The target is an XRE family transcriptional regulator from Chitinophagaceae.

Target sequence: MNKEKRQKLIKQMIDKGDITLFKEIFDFYDITPVILHLKTNHATLTSHINNPSRLRMGKIISIADYFGVDDFKMITIVYNQIQAERKSKRRK

Starting binder sequence: NDEKEEKREFIVKGIKRATKSMGPHYADVARDEGLPDKYIPGLAGVIADESDKYLLKNNYGVNKAEFNRDIERAVRKYAREILAQ

Backbone model:
Amino acid sequence: MNKEKRQKLIKQMIDKGDITLFKEIFDFYDITPVILHLKTNHATLTSHINNPSRLRMGKIISIADYFGVDDFKMITIVYNQIQAERKSKRRK
Amino acid sequence: NDEKEEKREFIVKGIKRATKSMGPHYADVARDEGLPDKYIPGLAGVIADESDKYLLKNNYGVNKAEFNRDIERAVRKYAREILAQ
């Protein structure tokens, strides 16, 4: 399955609500093309996937553009993960 | 057709990555149910079996939140069955 078809499937899963957390994208989609698109490295993007509070808005928008996803929707799934991780931690 | 099979393979690969990544979480779910540590390695089979059932039931469509809840339910059931022995 070519790159464009894989990107479209990810977009569809996000739009449909089958993916609601940022990290879930990378269960299905290979990280390498996104590393190249962002002009970053494997360690940096992996760190941001596991802790997306460090992602800057410009990178979130660039990832949204890569998958053809609405910017607001991509921001929402990033925020969903940040919020879920905060709520799962001990009180304080 | 070939495109349908490619989509299934894409989904299956993603689910295998997801369940591997979520392994520590599912282990914690079992521990919260009281499962002794010696049975934690047995969770891999439980998770794999339930993942396969989910994929077949849903014709390889996946809602990740629903999928996760289904796996958690299977893990808790396994823990309770072990404890009832």

All structures and outcomes here are computational predictions, and no affinity has been measured.

## Candidate 1: Ile11Ala and Val62His

In the binder's first helix, Ile11 packs against the target's Met13 and Phe28, while Val62, in a binder loop, grazes target Met13 and Asp18. Replacing them with alanine and histidine ranks far worse, leaving no reliable pose. Alanine may be too small to cover this hydrophobic patch, or histidine too polar for its edge. The starting design remains the running best.

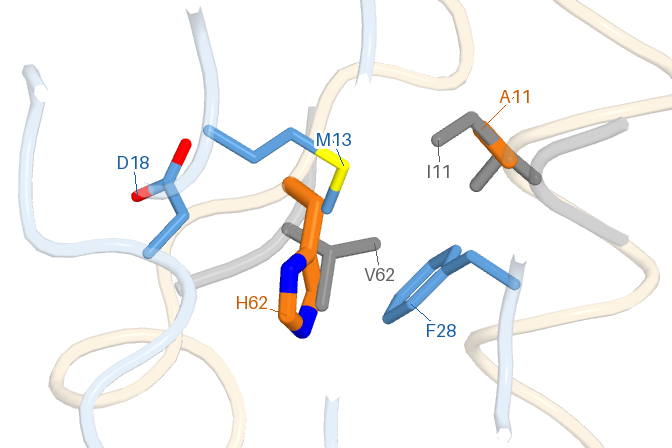
Ile11Ala and Val62His near target Met13, Asp18 and Phe28, with old side chains in gray, new ones in orange and target residues in blue. Throughout, dashed lines are the polar contacts of just the one model drawn; some don't hold up in repeat predictions, and the text doesn't count them.

## Candidate 2: Glu3Tyr and Ile11Val

Binder Glu3, at the start of helix 1, only brushes target Lys5. It becomes tyrosine, while Ile11 is trimmed to valine against target Met13 and Phe28. The pair comes out far behind in the prediction, with no dependable binding mode. Both candidates so far shorten Ile11, which suggests its bulk matters, although neither tests that alone.

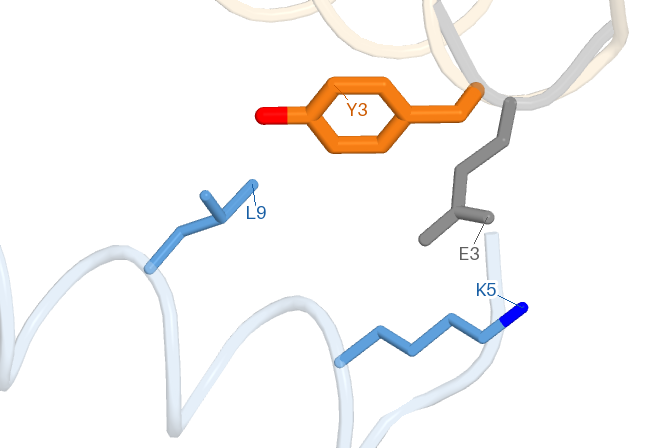
Glu3Tyr laid onto the earlier design's pose, with target Lys5 and Leu9.

## Candidate 3: Ser21Arg

Binder Ser21, farther along helix 1, has no consistent contact with the target. Putting arginine here ranks better and gives a new running best.

Arg21 forms a salt bridge with target Asp27 and packs against target Lys23. Reaching the acid, which serine is too short to do, seems to outweigh the like charge nearby. The interface also shifts: binder Lys64 trades its backbone hydrogen bond with target Asp18 for a hydrogen bond to target Thr20, and binder Ile11 loses its packing on target Met13 and Phe28.

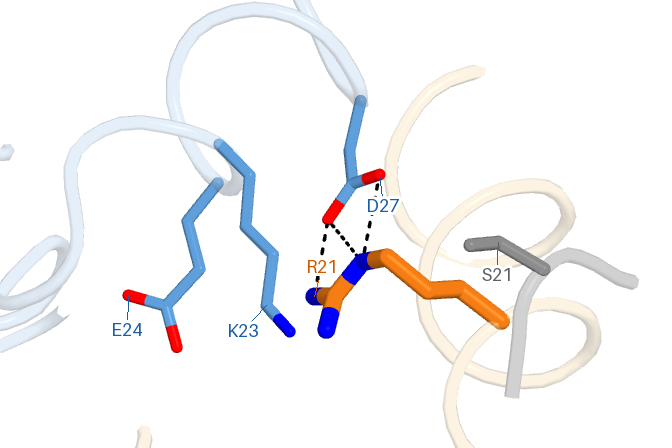
Ser21Arg with target Lys23, Glu24 and Asp27.

## Candidate 4: Asp70Ala

Asp70 sits in the binder's third helix and makes no steady target contact. With alanine in its place, the ranking is essentially unchanged. Ala70 does not engage the target either, which probably explains the indifference, and the mutation is not kept.

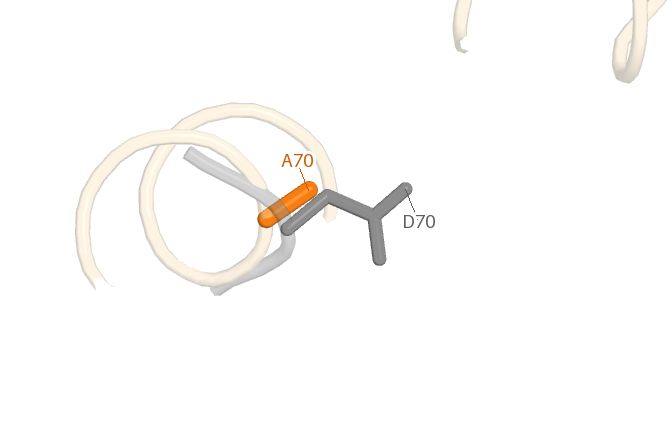
Asp70Ala, with no target residue close enough to be drawn.

## Candidate 5: Glu6Lys and Phe10Glu

Binder Glu6 packs on target Met1 and hydrogen bonds to its backbone. One helical turn along, binder Phe10 nestles among the target's Met1, Arg6, Leu9, Ile10 and Phe28. Changing them to lysine and glutamate is computed to be strongly unfavorable, and no convincing pose emerges.

Phe10Glu is the natural suspect, since it puts a charge that prefers water where an aromatic ring meets mostly greasy side chains. The charge reversal at position 6 could also contribute.

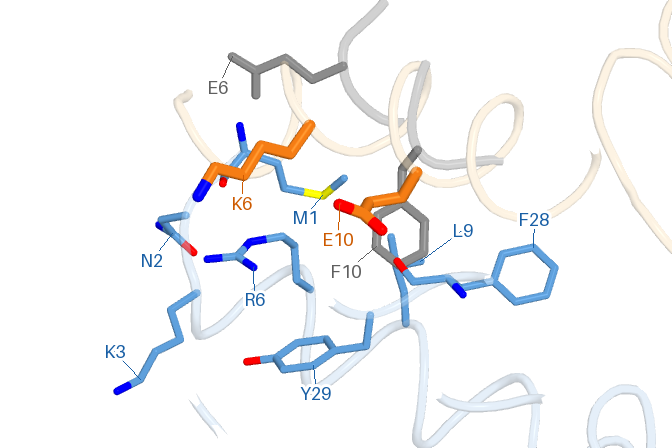
Phe10Glu and Glu6Lys laid onto the earlier design's pose, with target residues including Met1, Arg6, Leu9 and Phe28.

## Candidate 6: Glu6Tyr and Lys64Arg

Binder Glu6, the contact to target Met1, now becomes tyrosine. Binder Lys64 in helix 3 becomes arginine; the lysine packs on target Asp18 and Glu24, forms a salt bridge with the latter and hydrogen bonds to target Thr20. This candidate comes out ahead in the prediction, and both mutations join the running best.

Tyr6 gives up the hydrogen bond but spreads across target Met1, Lys5 and Leu9. Arg64 pairs with target Asp27, adds packing on target Phe28 and restores the backbone hydrogen bond with target Asp18. Binder Ile11 regains its two contacts, and binder Val62 settles against target Phe28. Broader nonpolar coverage plausibly helps, though the credit cannot be divided between the mutations.

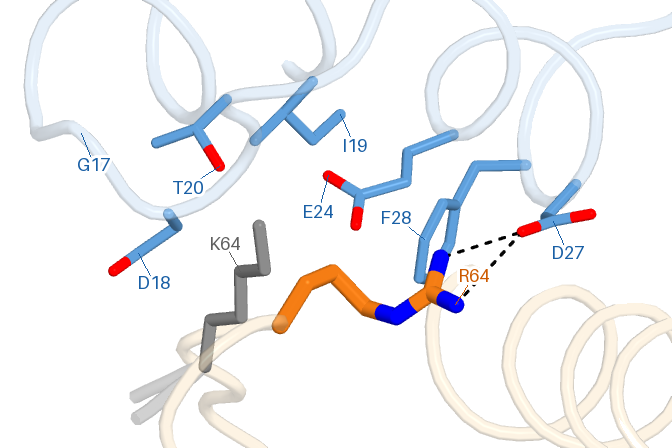
Lys64Arg with target residues including Asp18, Thr20, Glu24, Asp27 and Phe28.

## Candidate 7: Arg17Trp and Ala18Gly

Binder Arg17 and Ala18, neighbors in helix 1, both rest against target Asp27, and the arginine also forms a salt bridge with target Asp30. Tryptophan and glycine at these positions rank much worse, with the binder no longer confidently placed. Tryptophan cannot replace the charge pairing, while glycine removes a methyl group and tends to loosen helices. Either could account for the drop.

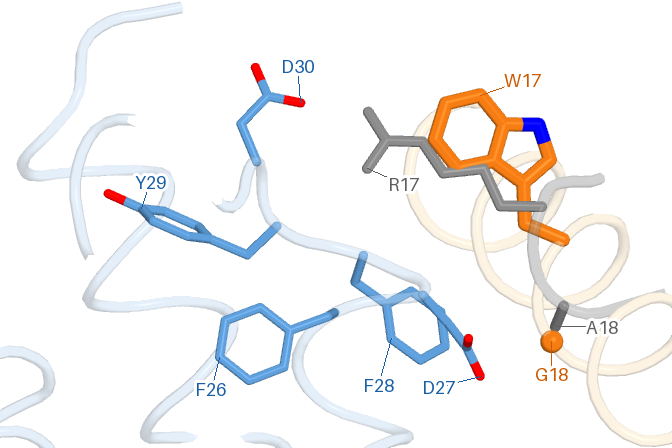
Arg17Trp and Ala18Gly with target residues Phe26 through Asp30.

## Candidate 8: Lys7Ile and Arg64Leu

In the running best, binder Lys7 in helix 1 has no lasting target contact. Binder Arg64 packs on target Asp18, Glu24 and Phe28, hydrogen bonds backbone to backbone with Asp18 and forms a salt bridge with target Asp27. Swapping in isoleucine and leucine is computed to be favorable, and both are carried forward.

Ile7 packs on target Leu9. Leu64 keeps the backbone bond and the packing on target Glu24 and Phe28, but has no salt bridge, and binder Ile11 and Val62 ease away from Phe28. A positive charge at position 64 thus appears dispensable, perhaps because binder Arg21 already pairs with target Asp27. The gain could come from either new hydrophobic side chain.

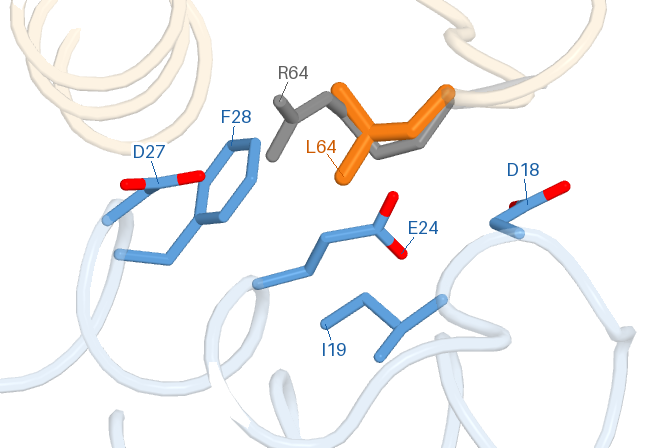
Arg64Leu with target Asp18, Ile19, Glu24, Asp27 and Phe28.

## Candidate 9: Arg21Lys and Val62Asn

Binder Arg21, which lies against target Lys23 and pairs with target Asp27, changes to lysine. Binder Val62, in light contact with target Met13, Asp18 and Phe28, changes to asparagine. The result falls far behind the running best and yields no trustworthy pose. Lysine keeps the charge but lacks arginine's broad hydrogen-bonding tip, and asparagine may be too polar beside the hydrophobic patch.

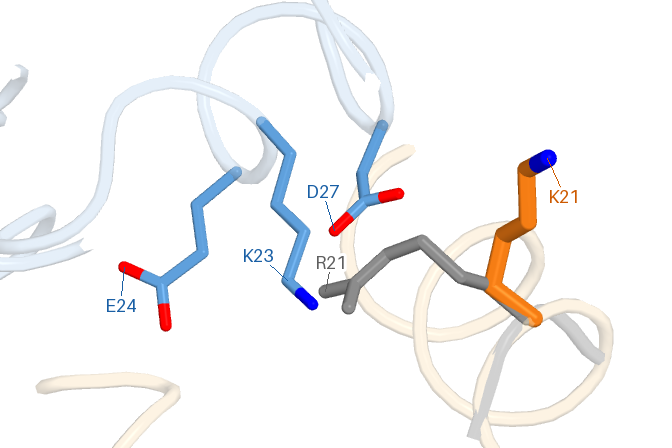
Arg21Lys laid onto the earlier design's pose, with target Lys23, Glu24 and Asp27.

## Candidate 10: Gly14Asn

Binder Gly14, in the middle of helix 1, just skims target Asp27 and Phe28. Asparagine here ranks far worse on its own, and the prediction finds no settled complex. The likely reason is space: having no side chain lets the helix approach closely, and asparagine may wedge the surfaces apart. A residue with little contact can still matter a great deal.

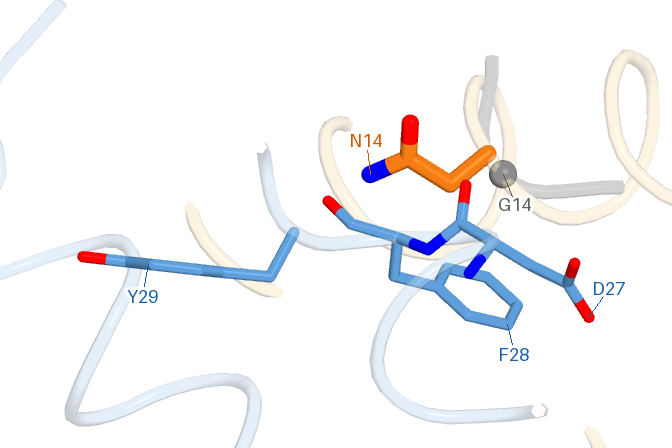
Gly14Asn laid onto the earlier design's pose, with target Asp27, Phe28 and Tyr29.

## Candidate 11: Lys13Glu and Arg17Pro

Binder Lys13 in helix 1 sits at the fringe of target Asp27 and Asp30. Binder Arg17 pairs with Asp30, packs on Asp27 and now hydrogen bonds to the backbone of target Asp27 and Phe28. Glutamate at 13 and proline at 17 are computed to be highly unfavorable, giving no credible pose. Glutamate would face two like charges, while proline removes arginine's bonds and probably distorts the helix.

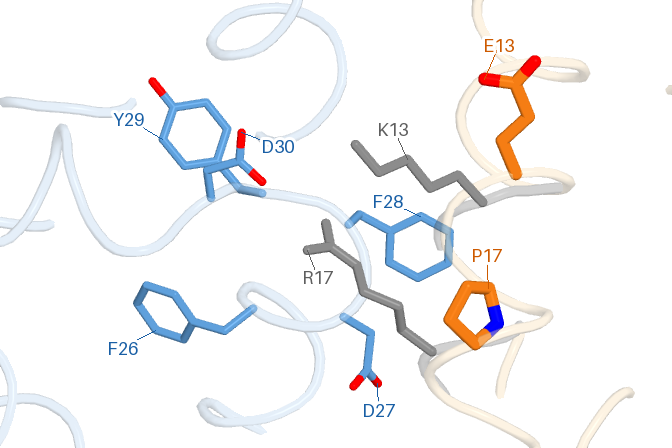
Arg17Pro and Lys13Glu laid onto the earlier design's pose, with target residues Phe26 through Asp30.

## Candidate 12: Arg21Glu and Asn63Tyr

Binder Arg21, the partner of target Asp27, becomes glutamate. Binder Asn63, a loop residue that hydrogen bonds to the backbone of target Gly17, becomes tyrosine. Together they rank much worse, and the binder's placement becomes uncertain. Glutamate might attract target Lys23, but would be expected to repel Asp27. The bulky tyrosine may also be unable to reproduce asparagine's short hydrogen bond.

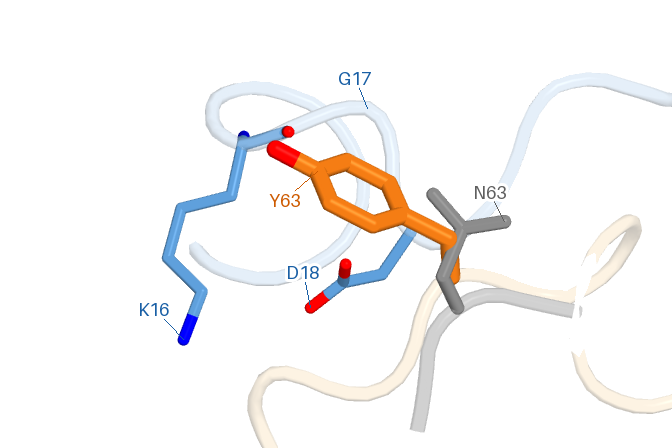
Asn63Tyr laid onto the earlier design's pose, with target Lys16, Gly17 and Asp18.

## Candidate 13: Arg21Lys and Leu64Val

Lysine again replaces binder Arg21 opposite target Asp27. This time valine replaces binder Leu64, which packs on target Glu24 and Phe28 and shares a backbone hydrogen bond with target Asp18. The candidate comes out well behind, without a reliable pose. Valine is shorter than leucine and branches closer to the backbone, so it may fit this site poorly, but the lysine could share responsibility.

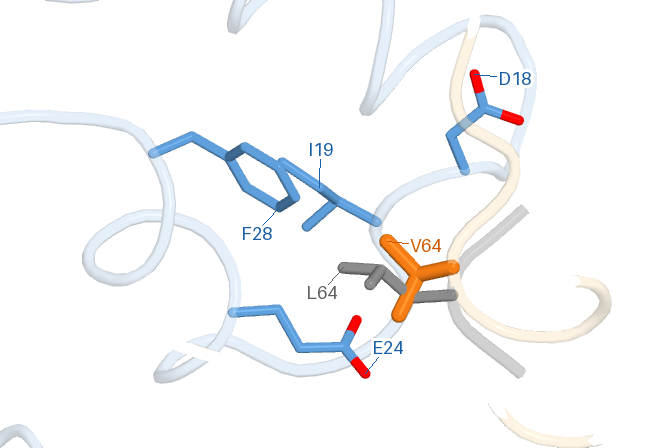
Leu64Val with target Asp18, Ile19, Glu24 and Phe28.

## Candidate 14: Tyr6Asp and Arg21Lys

Binder Tyr6, currently packed against target Lys5 and Leu9, changes to aspartate, and binder Arg21 changes to lysine beside target Lys23 and Asp27. This combination ranks worse.

Asp6 merely grazes target Met1. Lys21 keeps the salt bridge with target Asp27 but loses the packing on Lys23. Binder Phe10 picks up target Met1, while binder Arg17 loses its hydrogen bond to the backbone of target Phe28. Reduced packing at either mutated site could explain the decline. Because a pose survives with Lys21, Val62Asn and Leu64Val probably contributed to the larger drops in candidates 9 and 13.

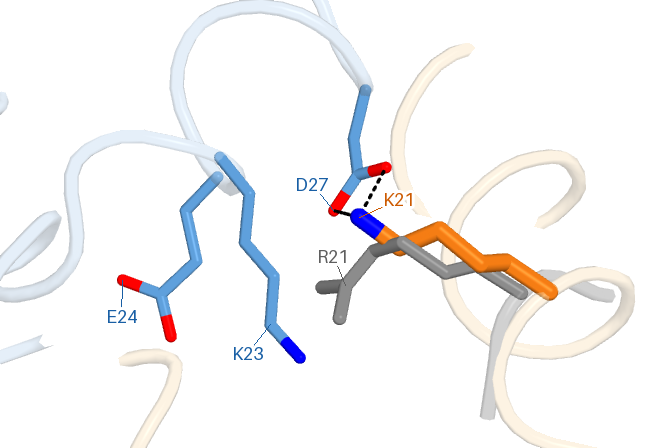
Arg21Lys with target Lys23, Glu24 and Asp27.

## Candidate 15: Arg17Met and Leu64Gln

Methionine takes the place of binder Arg17, which bonds to target Asp30 and the nearby backbone. Glutamine replaces binder Leu64 against target Glu24 and Phe28. The prediction puts this pair far behind and cannot place the binder with confidence. Methionine is long, but supplies neither a charge nor a side-chain hydrogen-bond donor. Glutamine may also pack less well, although polarity alone is a weak explanation, since lysine and arginine both fit at 64.

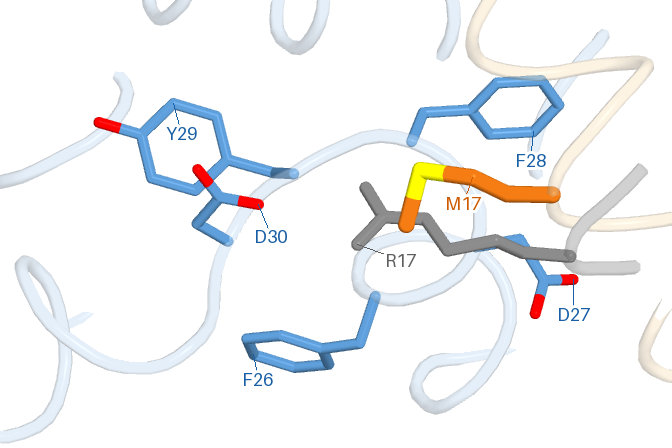
Arg17Met with target residues Phe26 through Asp30.

## Candidate 16: Ala18Arg

Binder Ala18 packs against target Asp27. Extending it to arginine leaves the ranking about level, so the alanine stays.

Arg18 forms salt bridges with target Glu24 and Asp27. Binder Glu3 gains packing on target Lys5, and binder Leu64 on target Asp18 and Ile19, while binder Arg17 loses its hydrogen bond to the backbone of target Phe28. The contacts do not clearly explain the tie; exposed salt bridges may add little where two arginines already serve the acidic patch.

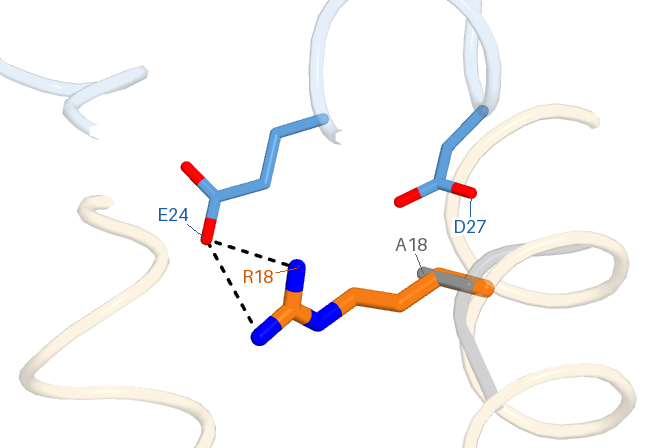
Ala18Arg with target Glu24 and Asp27.

## What this target wants

The best design is candidate 8, which carries Glu6Tyr, Lys7Ile, Ser21Arg and Lys64Leu. It ranks far better than the start and has a confidently predicted interface.

Final binder sequence: NDEKEYIREFIVKGIKRATKRMGPHYADVARDEGLPDKYIPGLAGVIADESDKYLLKNNYGVNLAEFNRDIERAVRKYAREILAQ

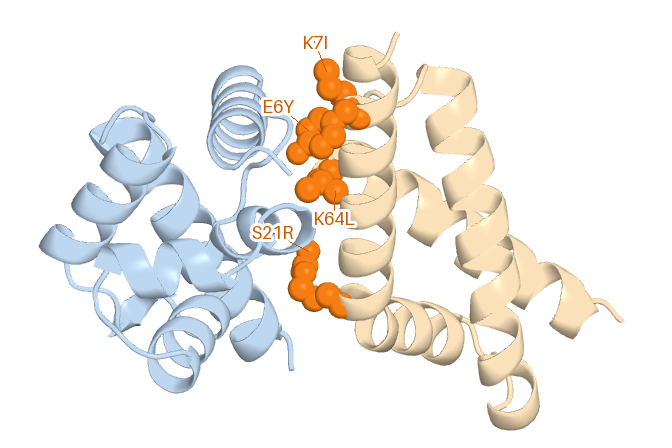
The whole final complex, with the target in pale blue, the binder in pale orange and side chains that differ from the start as orange spheres.

The predictions favor a binder whose first helix offers a hydrophobic stretch followed by a positive one. Binder Tyr6, Ile7, Phe10, Ile11 and Ile15 together cover the target's Leu9, Ile10, Met13 and Phe28, so substantial aromatic or aliphatic side chains suit this face. Binder position 14 appears to need glycine's small size.

Farther along, the predictions favor arginine at binder positions 17 and 21, pairing with target Asp30 and Asp27 respectively. Another arginine at 18 brings no clear gain. A second contact area comes from binder Asn63 and Leu64, which hydrogen bond to the backbone of target Gly17 and Asp18. Position 64 seems to need enough reach to pack on target Glu24 and Phe28, but no charge.

The changes to avoid are crowding binder position 14 and, on the less certain evidence of paired mutations, shrinking Ile11 or Leu64, making Val62 polar, replacing Arg17, or putting acids at binder positions 6, 10, 13 or 21.